A single tryptophan sits among the methionines and arginines of this site, a surface of helices, strands and loops on a SWIM zinc finger family protein from Chloroflexota. The binder is a nanobody. Every structure and binding effect here is predicted by computation, and none is measured.

Target sequence: MLREMTVSNRAHDLAAFMPIVRRAMRGLVDVRAGGYVVEETIPGTFRVVNAHTGRDYAVQYYERAGIWTCDCPDFRHRHLPLCKHIVMVWSSGLVNDEGVPRSCEPPF

Starting nanobody: QVQLQESGGGLVQPGGSLRLSCAASGDVSSILAVGWYRQSPGKQRELVATILVGGFTFHVYSVKGRFTISRENAKNAWYLQMNSLKPEDTGVYYCHAFDEYDRDSWGQGTQVTVSS

This is the structural model for those sequences.
């Protein structure tokens, strides 16, 4: 599975990239503060709930392509496969160190 | 906060290779991402590659297939393997980290010169 991604050298994409990454990585801090609940509803499908607003987001892992998606505005409006909800799922203990849901690991 | 120390720069011919190293000390467990940036004379410092805690990596398109960022988990060290070097890769390369407290840390920089 691919864990390596490429950032466009287009000025617009490059200028937006690190702010997107920084915002997404804040997800680790937000989870530690206790403001979110992460659950796996079926293998590879996750629900991330903001306990303060009641908003929830669907995070999906696609095993064949090795990609993560989210239905949040940040993910849908960016060309990068990252948002804080995906990072929260990664930090939940439900995902291994290679970025694969434990429910989706090969049996051997 | 972390302290970062780069090494591995030098003078190399076009087509050559170098491996840059970044060693971290201090509050290393708070790091959320490490990246390599470069600065050519008269230009702004620009991102080259970044690696997130969790192991996901990103490279800018201009170095795709030539440069690889990686982490040595047991040693608090990160690397930039640079292959097929070109004169346009010349510049000062900086290791950067940002942490869970939104603090930025920068190394001192290491010079890479690609010249015949």
């Amino acid at each position: 599975m691919l864990r390596e991604m490429t950032v466009s050298n287009r000025a617009h994409d490059l200028a937006a990239f690190m702010p997107i990454v920084r915002r997404a990585m804040r997800g680790l801090v937000d989870v530690r503060a206790g403001g979110y609940v992460v659950e796996e509803t079926i293998p590879g499908t996750f629900r991330v709930v903001n306990a303060h607003t009641g908003r929830d987001y669907a995070v999906q892992y696609y095993e064949r392509a090795g990609i993560w998606t989210c239905d949040c505005p940040d993910f849908r409006h960016r060309h990068l496969p990252l948002c804080k909800h995906i990072v929260m799922v990664w930090s939940s203990g439900l995902v291994n160190d290679e970025g694969v849901p434990r429910s989706c690991e090969p049996p051997f | 906060q972390v302290q970062l120390q780069e090494s591995g720069g030098g003078l190399v011919q076009p087509g050559g290779s170098l491996r840059l190293s970044c060693a971290a000390s201090g509050d290393v467990s708070s790091i959320l991402a490490v990246g390599w940036y470069r600065q050519s004379p008269g230009k702004q410092r620009e991102l080259v590659a970044t690696i997130l805690v969790g192991g996901f990596t990103f490279h800018v398109y201009s170095v795709k297939g030539r440069f690889t960022i990686s982490r040595e988990n047991a040693k608090n060290a990160w690397y930039l393997q640079m292959n097929s070097l070109k004169p346009e890769d010349t510049g000062v390369y900086y290791c950067h980290a940002f942490d869970e407290y939104d603090r930025d840390s920068w190394g001192q920089g290491t010079q890479v010169t690609v010249s015949s």

Numbering runs sequentially along each chain, without an antibody scheme. Changes are always in the nanobody, whose binding loops are CDR1, CDR2 and CDR3. Each mutant is made from and compared with the incumbent, the best design so far, initially the starting nanobody.

## Mutant 1

Q: What do H96Q and F98Q do in CDR3?

A: The mutant ranks far worse, with no reliable pose. H96 only grazes target R22, but F98 packs against target M18, R22 and M25. Polar glutamine may suit that largely greasy patch poorly.

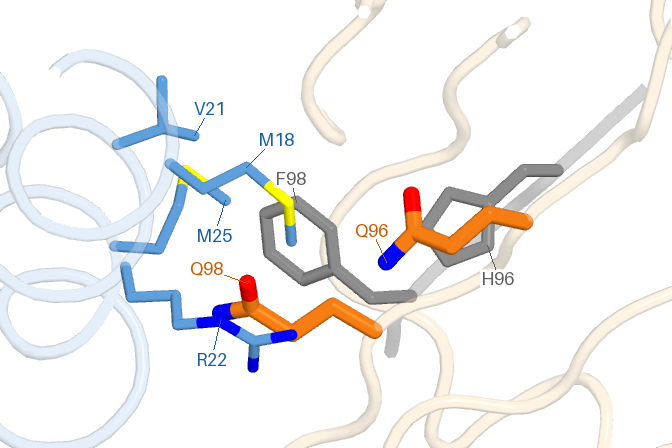
F98Q and H96Q near target M18, R22 and M25, with old side chains gray, new ones orange and target residues blue. Dashes in these pictures mark polar contacts in a single prediction; the text follows the consensus of the predictions, so the two can differ.

## Mutant 2

Q: How does T57N fare with F98L and D104Q?

A: It is expected to be a much weaker binder, and its placement is uncertain. In CDR2, T57 makes backbone hydrogen bonds with target R3 and M5. In CDR3, D104 forms a salt bridge with target R22, which neutral glutamine cannot keep. The blame cannot be divided among the changes.

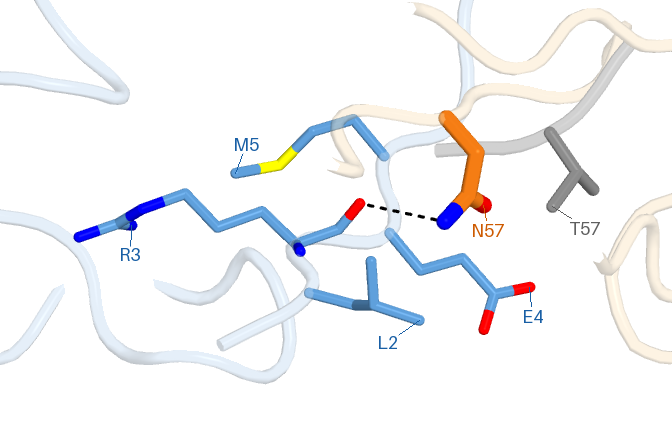
T57N near target R3, E4 and M5.

## Mutant 3

Q: What about G55N, F58Y and D102E?

A: The modelled interface deteriorates sharply, leaving no trustworthy pose. G55 brushes target R3, and D102 pairs with target R22. F58, in CDR2, rests on target M5, V7 and F17, a nonpolar patch where tyrosine's hydroxyl may be unwelcome.

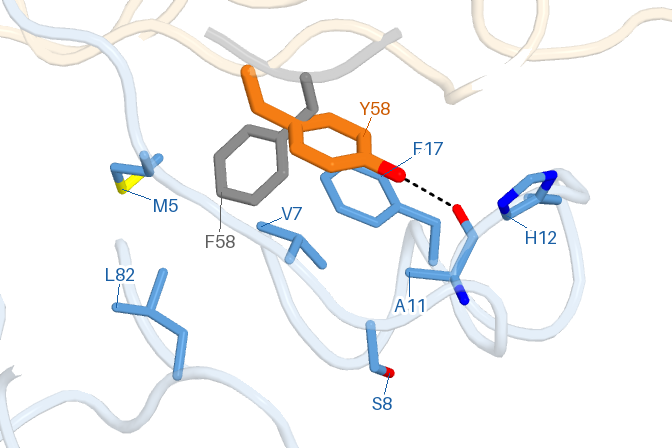
F58Y near target M5, V7 and F17.

## Mutant 4

Q: What happens when F58Y is paired with F98L?

A: The mutant ranks lower. The pose shifts: Y58 keeps target F17 but trades M5 and V7 for L14, while L98 keeps target R22 and M25 but loses M18. Binder F56 and T57 lose their contacts with target R3, and framework L47 leaves target F17, suggesting a loosened grip beyond the changed positions.

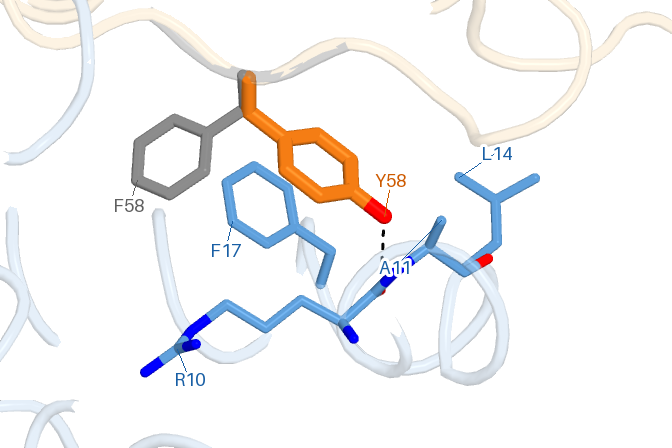
F58Y near target L14 and F17, with the old binder laid onto the new pose.

## Mutant 5

Q: And T57N together with F58Y?

A: The pair is predicted to be strongly deleterious. No dependable pose emerges. Both changes fall where CDR2 pairs its backbone with the target's strand around M5, and they may disturb that alignment.

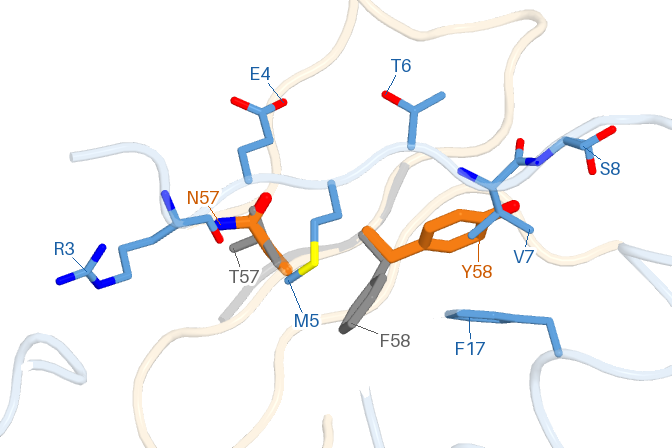
F58Y and T57N, laid onto the earlier pose, near target M5, V7 and F17.

## Mutant 6

Q: What comes of L52A and F98Y?

A: The mutant ranks far lower and cannot be placed with confidence. L52, in CDR2, and F98 both press on target M25. Shortening one and adding a hydroxyl to the other may spoil the packing around this methionine.

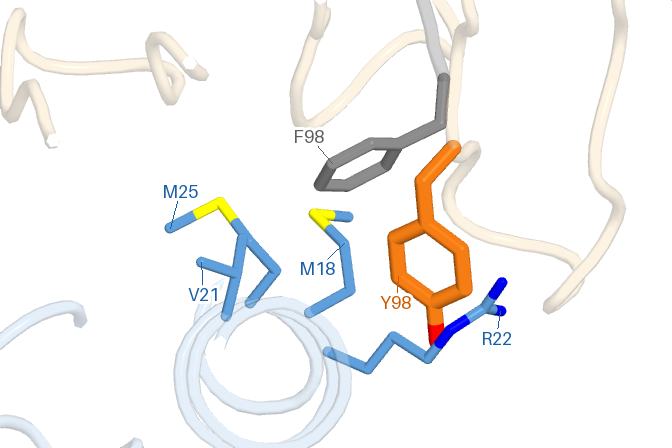
F98Y near target M18, R22 and M25.

## Mutant 7

Q: How do V53P, T57A and Y101D compare with the incumbent?

A: They rank much worse, with the pose unresolved. V53 lightly touches target M25 and L28, Y101 in CDR3 has no steady partner, and T57 bonds through its backbone. These contacts do not explain the loss, though proline could reshape CDR2.

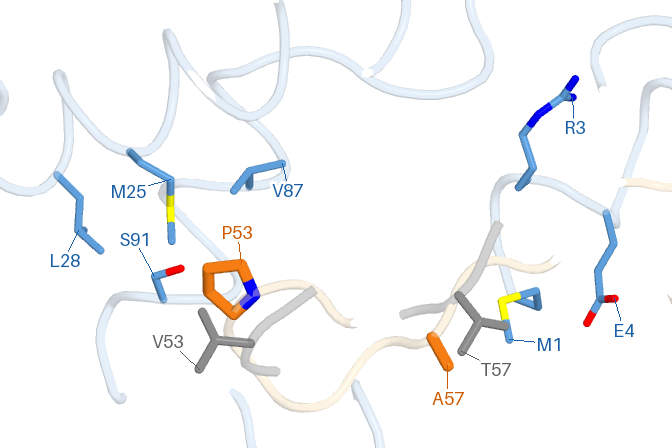
T57A and V53P near target R3, M25 and L28.

## Mutant 8

Q: What if CDR2 takes L52A, V53I and F56P?

A: A far weaker binder is expected, and no convincing pose appears. F56 lies against target R3, M5, W90 and G99. Proline might distort the backbone just before the strand pairing, while alanine at 52 has less reach toward target M25.

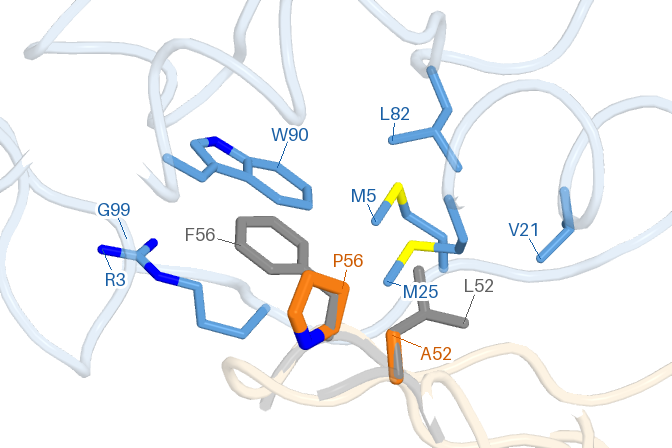
F56P and L52A, laid onto the earlier pose, near target R3, M25 and W90.

## Mutant 9

Q: What is the effect of F58M and D104Y?

A: The modelled interface deteriorates badly, and the docking is uncertain. Methionine keeps position 58 nonpolar but is more flexible. Tyrosine removes a charge facing target R22. Either could be responsible.

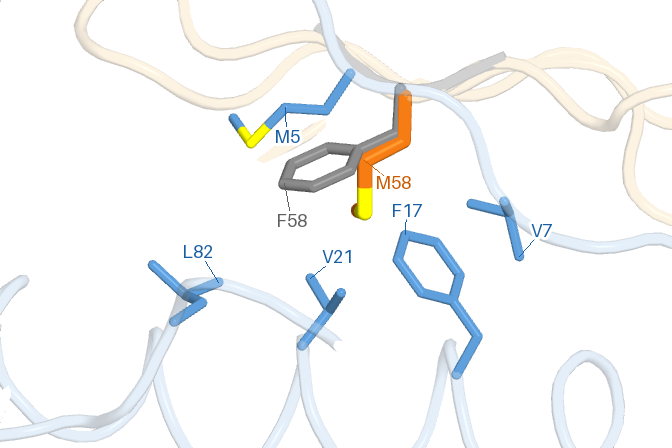
F58M, laid onto the earlier pose, near target M5, V7 and F17.

## Mutant 10

Q: Where do L32F and T57S rank?

A: They rank far lower, without a credible pose. L32, in CDR1, nestles against target M25 and L28, where a rigid ring may not fit. Serine also removes the branching at 57.

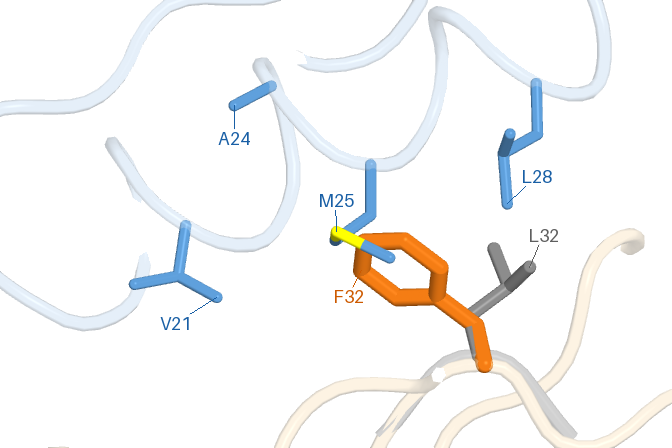
L32F, laid onto the earlier pose, near target M25 and L28.

## Mutant 11

Q: What does L32F do alongside D102G?

A: The combination is predicted to be highly deleterious, again with no settled pose. Besides possible crowding at target M25, glycine removes the salt bridge from binder 102 to target R22.

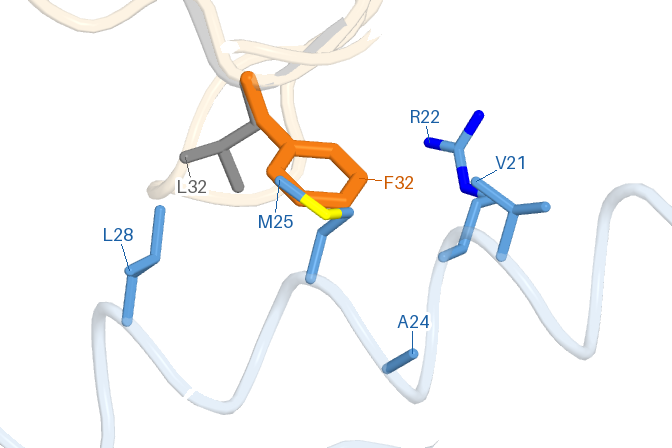
L32F, laid onto the earlier pose, near target R22, M25 and L28.

## Mutant 12

Q: How about L32F, T57P and D102F?

A: The mutant ranks much worse, and its position is unreliable. Proline lacks the amide hydrogen that strand pairing uses, and phenylalanine at 102 offers target R22 no opposite charge. L32F has now fared badly with different partners, but never alone.

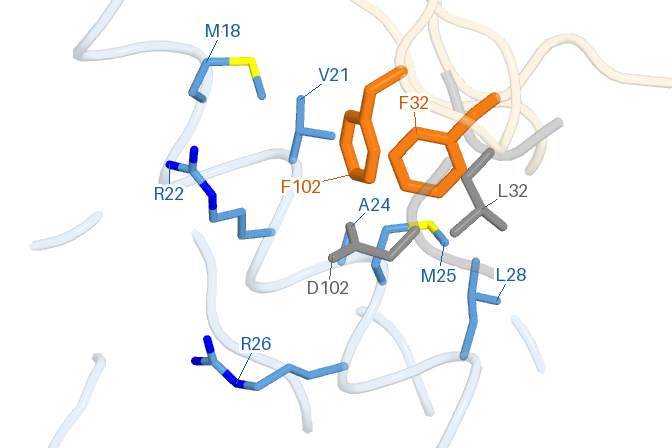
L32F and D102F near target R22, M25 and L28.

## Mutant 13

Q: What follows from G55W and D104W?

A: The mutant is expected to be a much weaker binder, with no clear pose. Tryptophan at 104 gives up the salt bridge to target R22. G55 hardly meets the target, but glycine may allow a turn that larger residues resist.

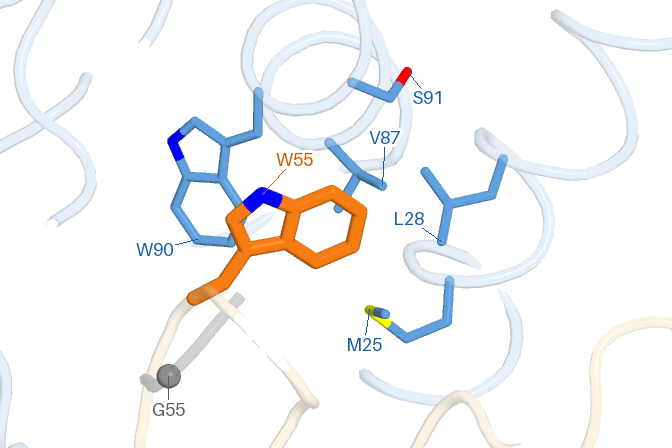
G55W, laid onto the earlier pose, near target M25, L28 and W90.

## Mutant 14

Q: How do G55R, F58S and D104P fare?

A: The modelled interface deteriorates greatly, and no pose is trustworthy. Plausible costs include a positive charge near target R3, a small polar group facing target M5, V7 and F17, and a lost acid at target R22.

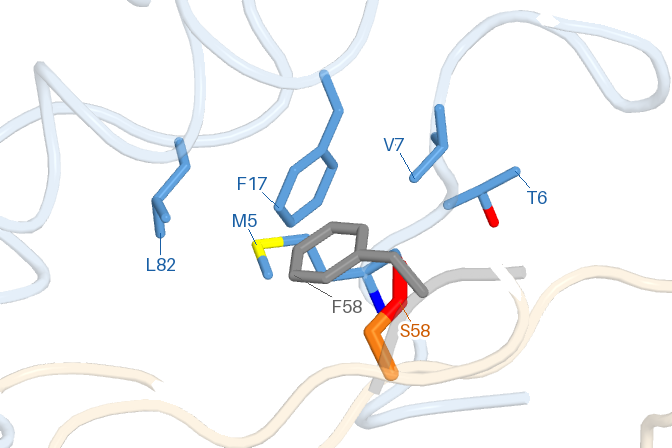
F58S near target M5, V7 and F17.

## Mutant 15

Q: What if CDR2 takes F56A, T57K and F58V?

A: The mutant ranks better and becomes the incumbent. A56 still touches target R3 and W90, though no longer M5 or G99. K57 keeps the backbone bonds to target R3 and M5. V58 packs on target M5 and F17, and binder V60 takes over the contact with target V7.

Smaller nonpolar side chains may let the strands settle together, and valine favors strand geometry. No single change can take the credit, and all three carry forward.

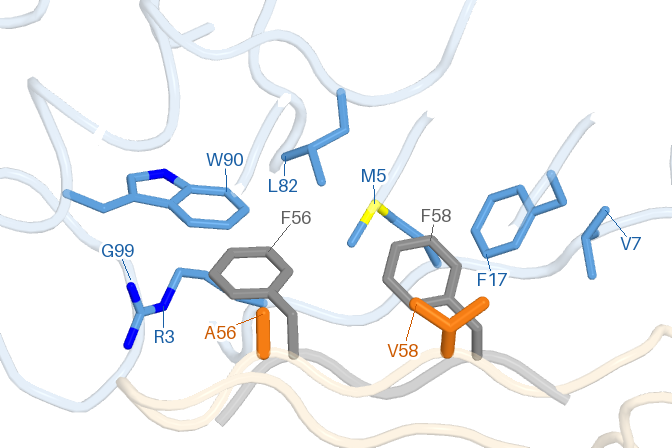
F58V and F56A near target R3, M5, F17 and W90.

## Mutant 16

Q: What do A56Y, V58F and D104E do to this incumbent?

A: They are predicted to be strongly deleterious, and the pose becomes doubtful. Rings return beside target W90 and F17, and the acid facing target R22 lengthens. The start accommodates rings at both positions, so bulk alone is an incomplete explanation.

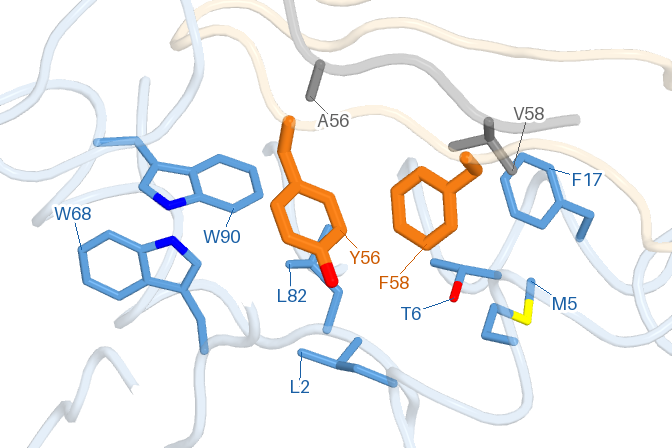
A56Y and V58F near target M5, F17 and W90.

## Mutant 17

Q: How does T50N fare with F98L?

A: The modelled interface improves, and both changes enter the new incumbent. In CDR2, T50 only skims target M18, whereas N50 packs on target F17. F98 covers target M18, V21, R22 and M25, while L98 keeps just R22.

Binder H96 now packs on target M18 and binder D102 on target R22, and binder L47 replaces V60 against target V7. The smaller leucine may let its neighbors close in. F98L also appears in lower-ranking mutants 2 and 4, so any benefit probably depends on context.

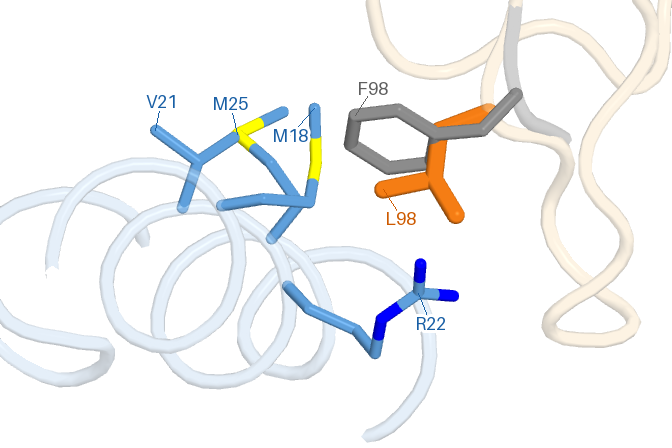
F98L near target M18, V21, R22 and M25.

## Mutant 18

Q: What results from G55R and E100M?

A: The mutant ranks far lower and has no reliable pose. E100, in CDR3, forms a salt bridge with target R32 and a backbone hydrogen bond to target R26. Methionine cannot keep the bridge, and arginine at 55 may be repelled by target R3.

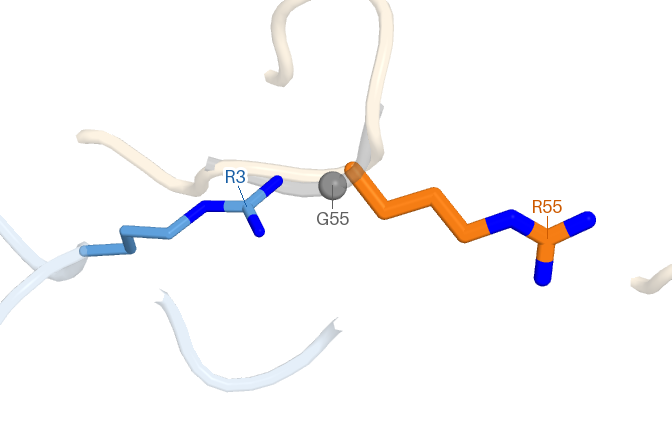
G55R, laid onto the earlier pose, near target R3.

## What the target asks for

The best design is mutant 17, carrying T50N, F56A, T57K, F58V and F98L. It ranks far better than the start, and its interface is predicted with confidence.

Final nanobody: QVQLQESGGGLVQPGGSLRLSCAASGDVSSILAVGWYRQSPGKQRELVANILVGGAKVHVYSVKGRFTISRENAKNAWYLQMNSLKPEDTGVYYCHALDEYDRDSWGQGTQVTVSS

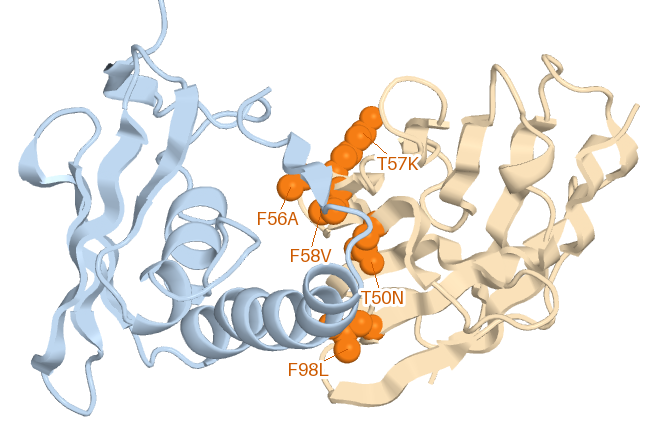
The final complex, with the target pale blue, the binder pale orange and side chains that differ from the start as orange spheres.

The predictions favor a binder that pairs with the target's strand: the backbones of K57, H59 and Y61 bond to target R3, M5 and V7, while framework S62 and K64 hydrogen-bond to target N9 and T6. Beside that strand, they favor compact nonpolar residues at 56 and 58, with lysine between, facing target W90, M5 and F17.

On the helical surface, the favored design places L32 and L52 on target M25, L47 and N50 on target F17, H96 on target M18 and L98 on target R22. Acids meet the target's arginines, with D102 and D104 at R22 and E100 at R32.

The predictions disfavor mutants that alter those acids, replace G55, put proline in CDR2, enlarge L32, shrink L52, or put tyrosine or serine at 58. Since every mutant combines changes, these cautions apply to the combinations tried and remain inferences for any single position.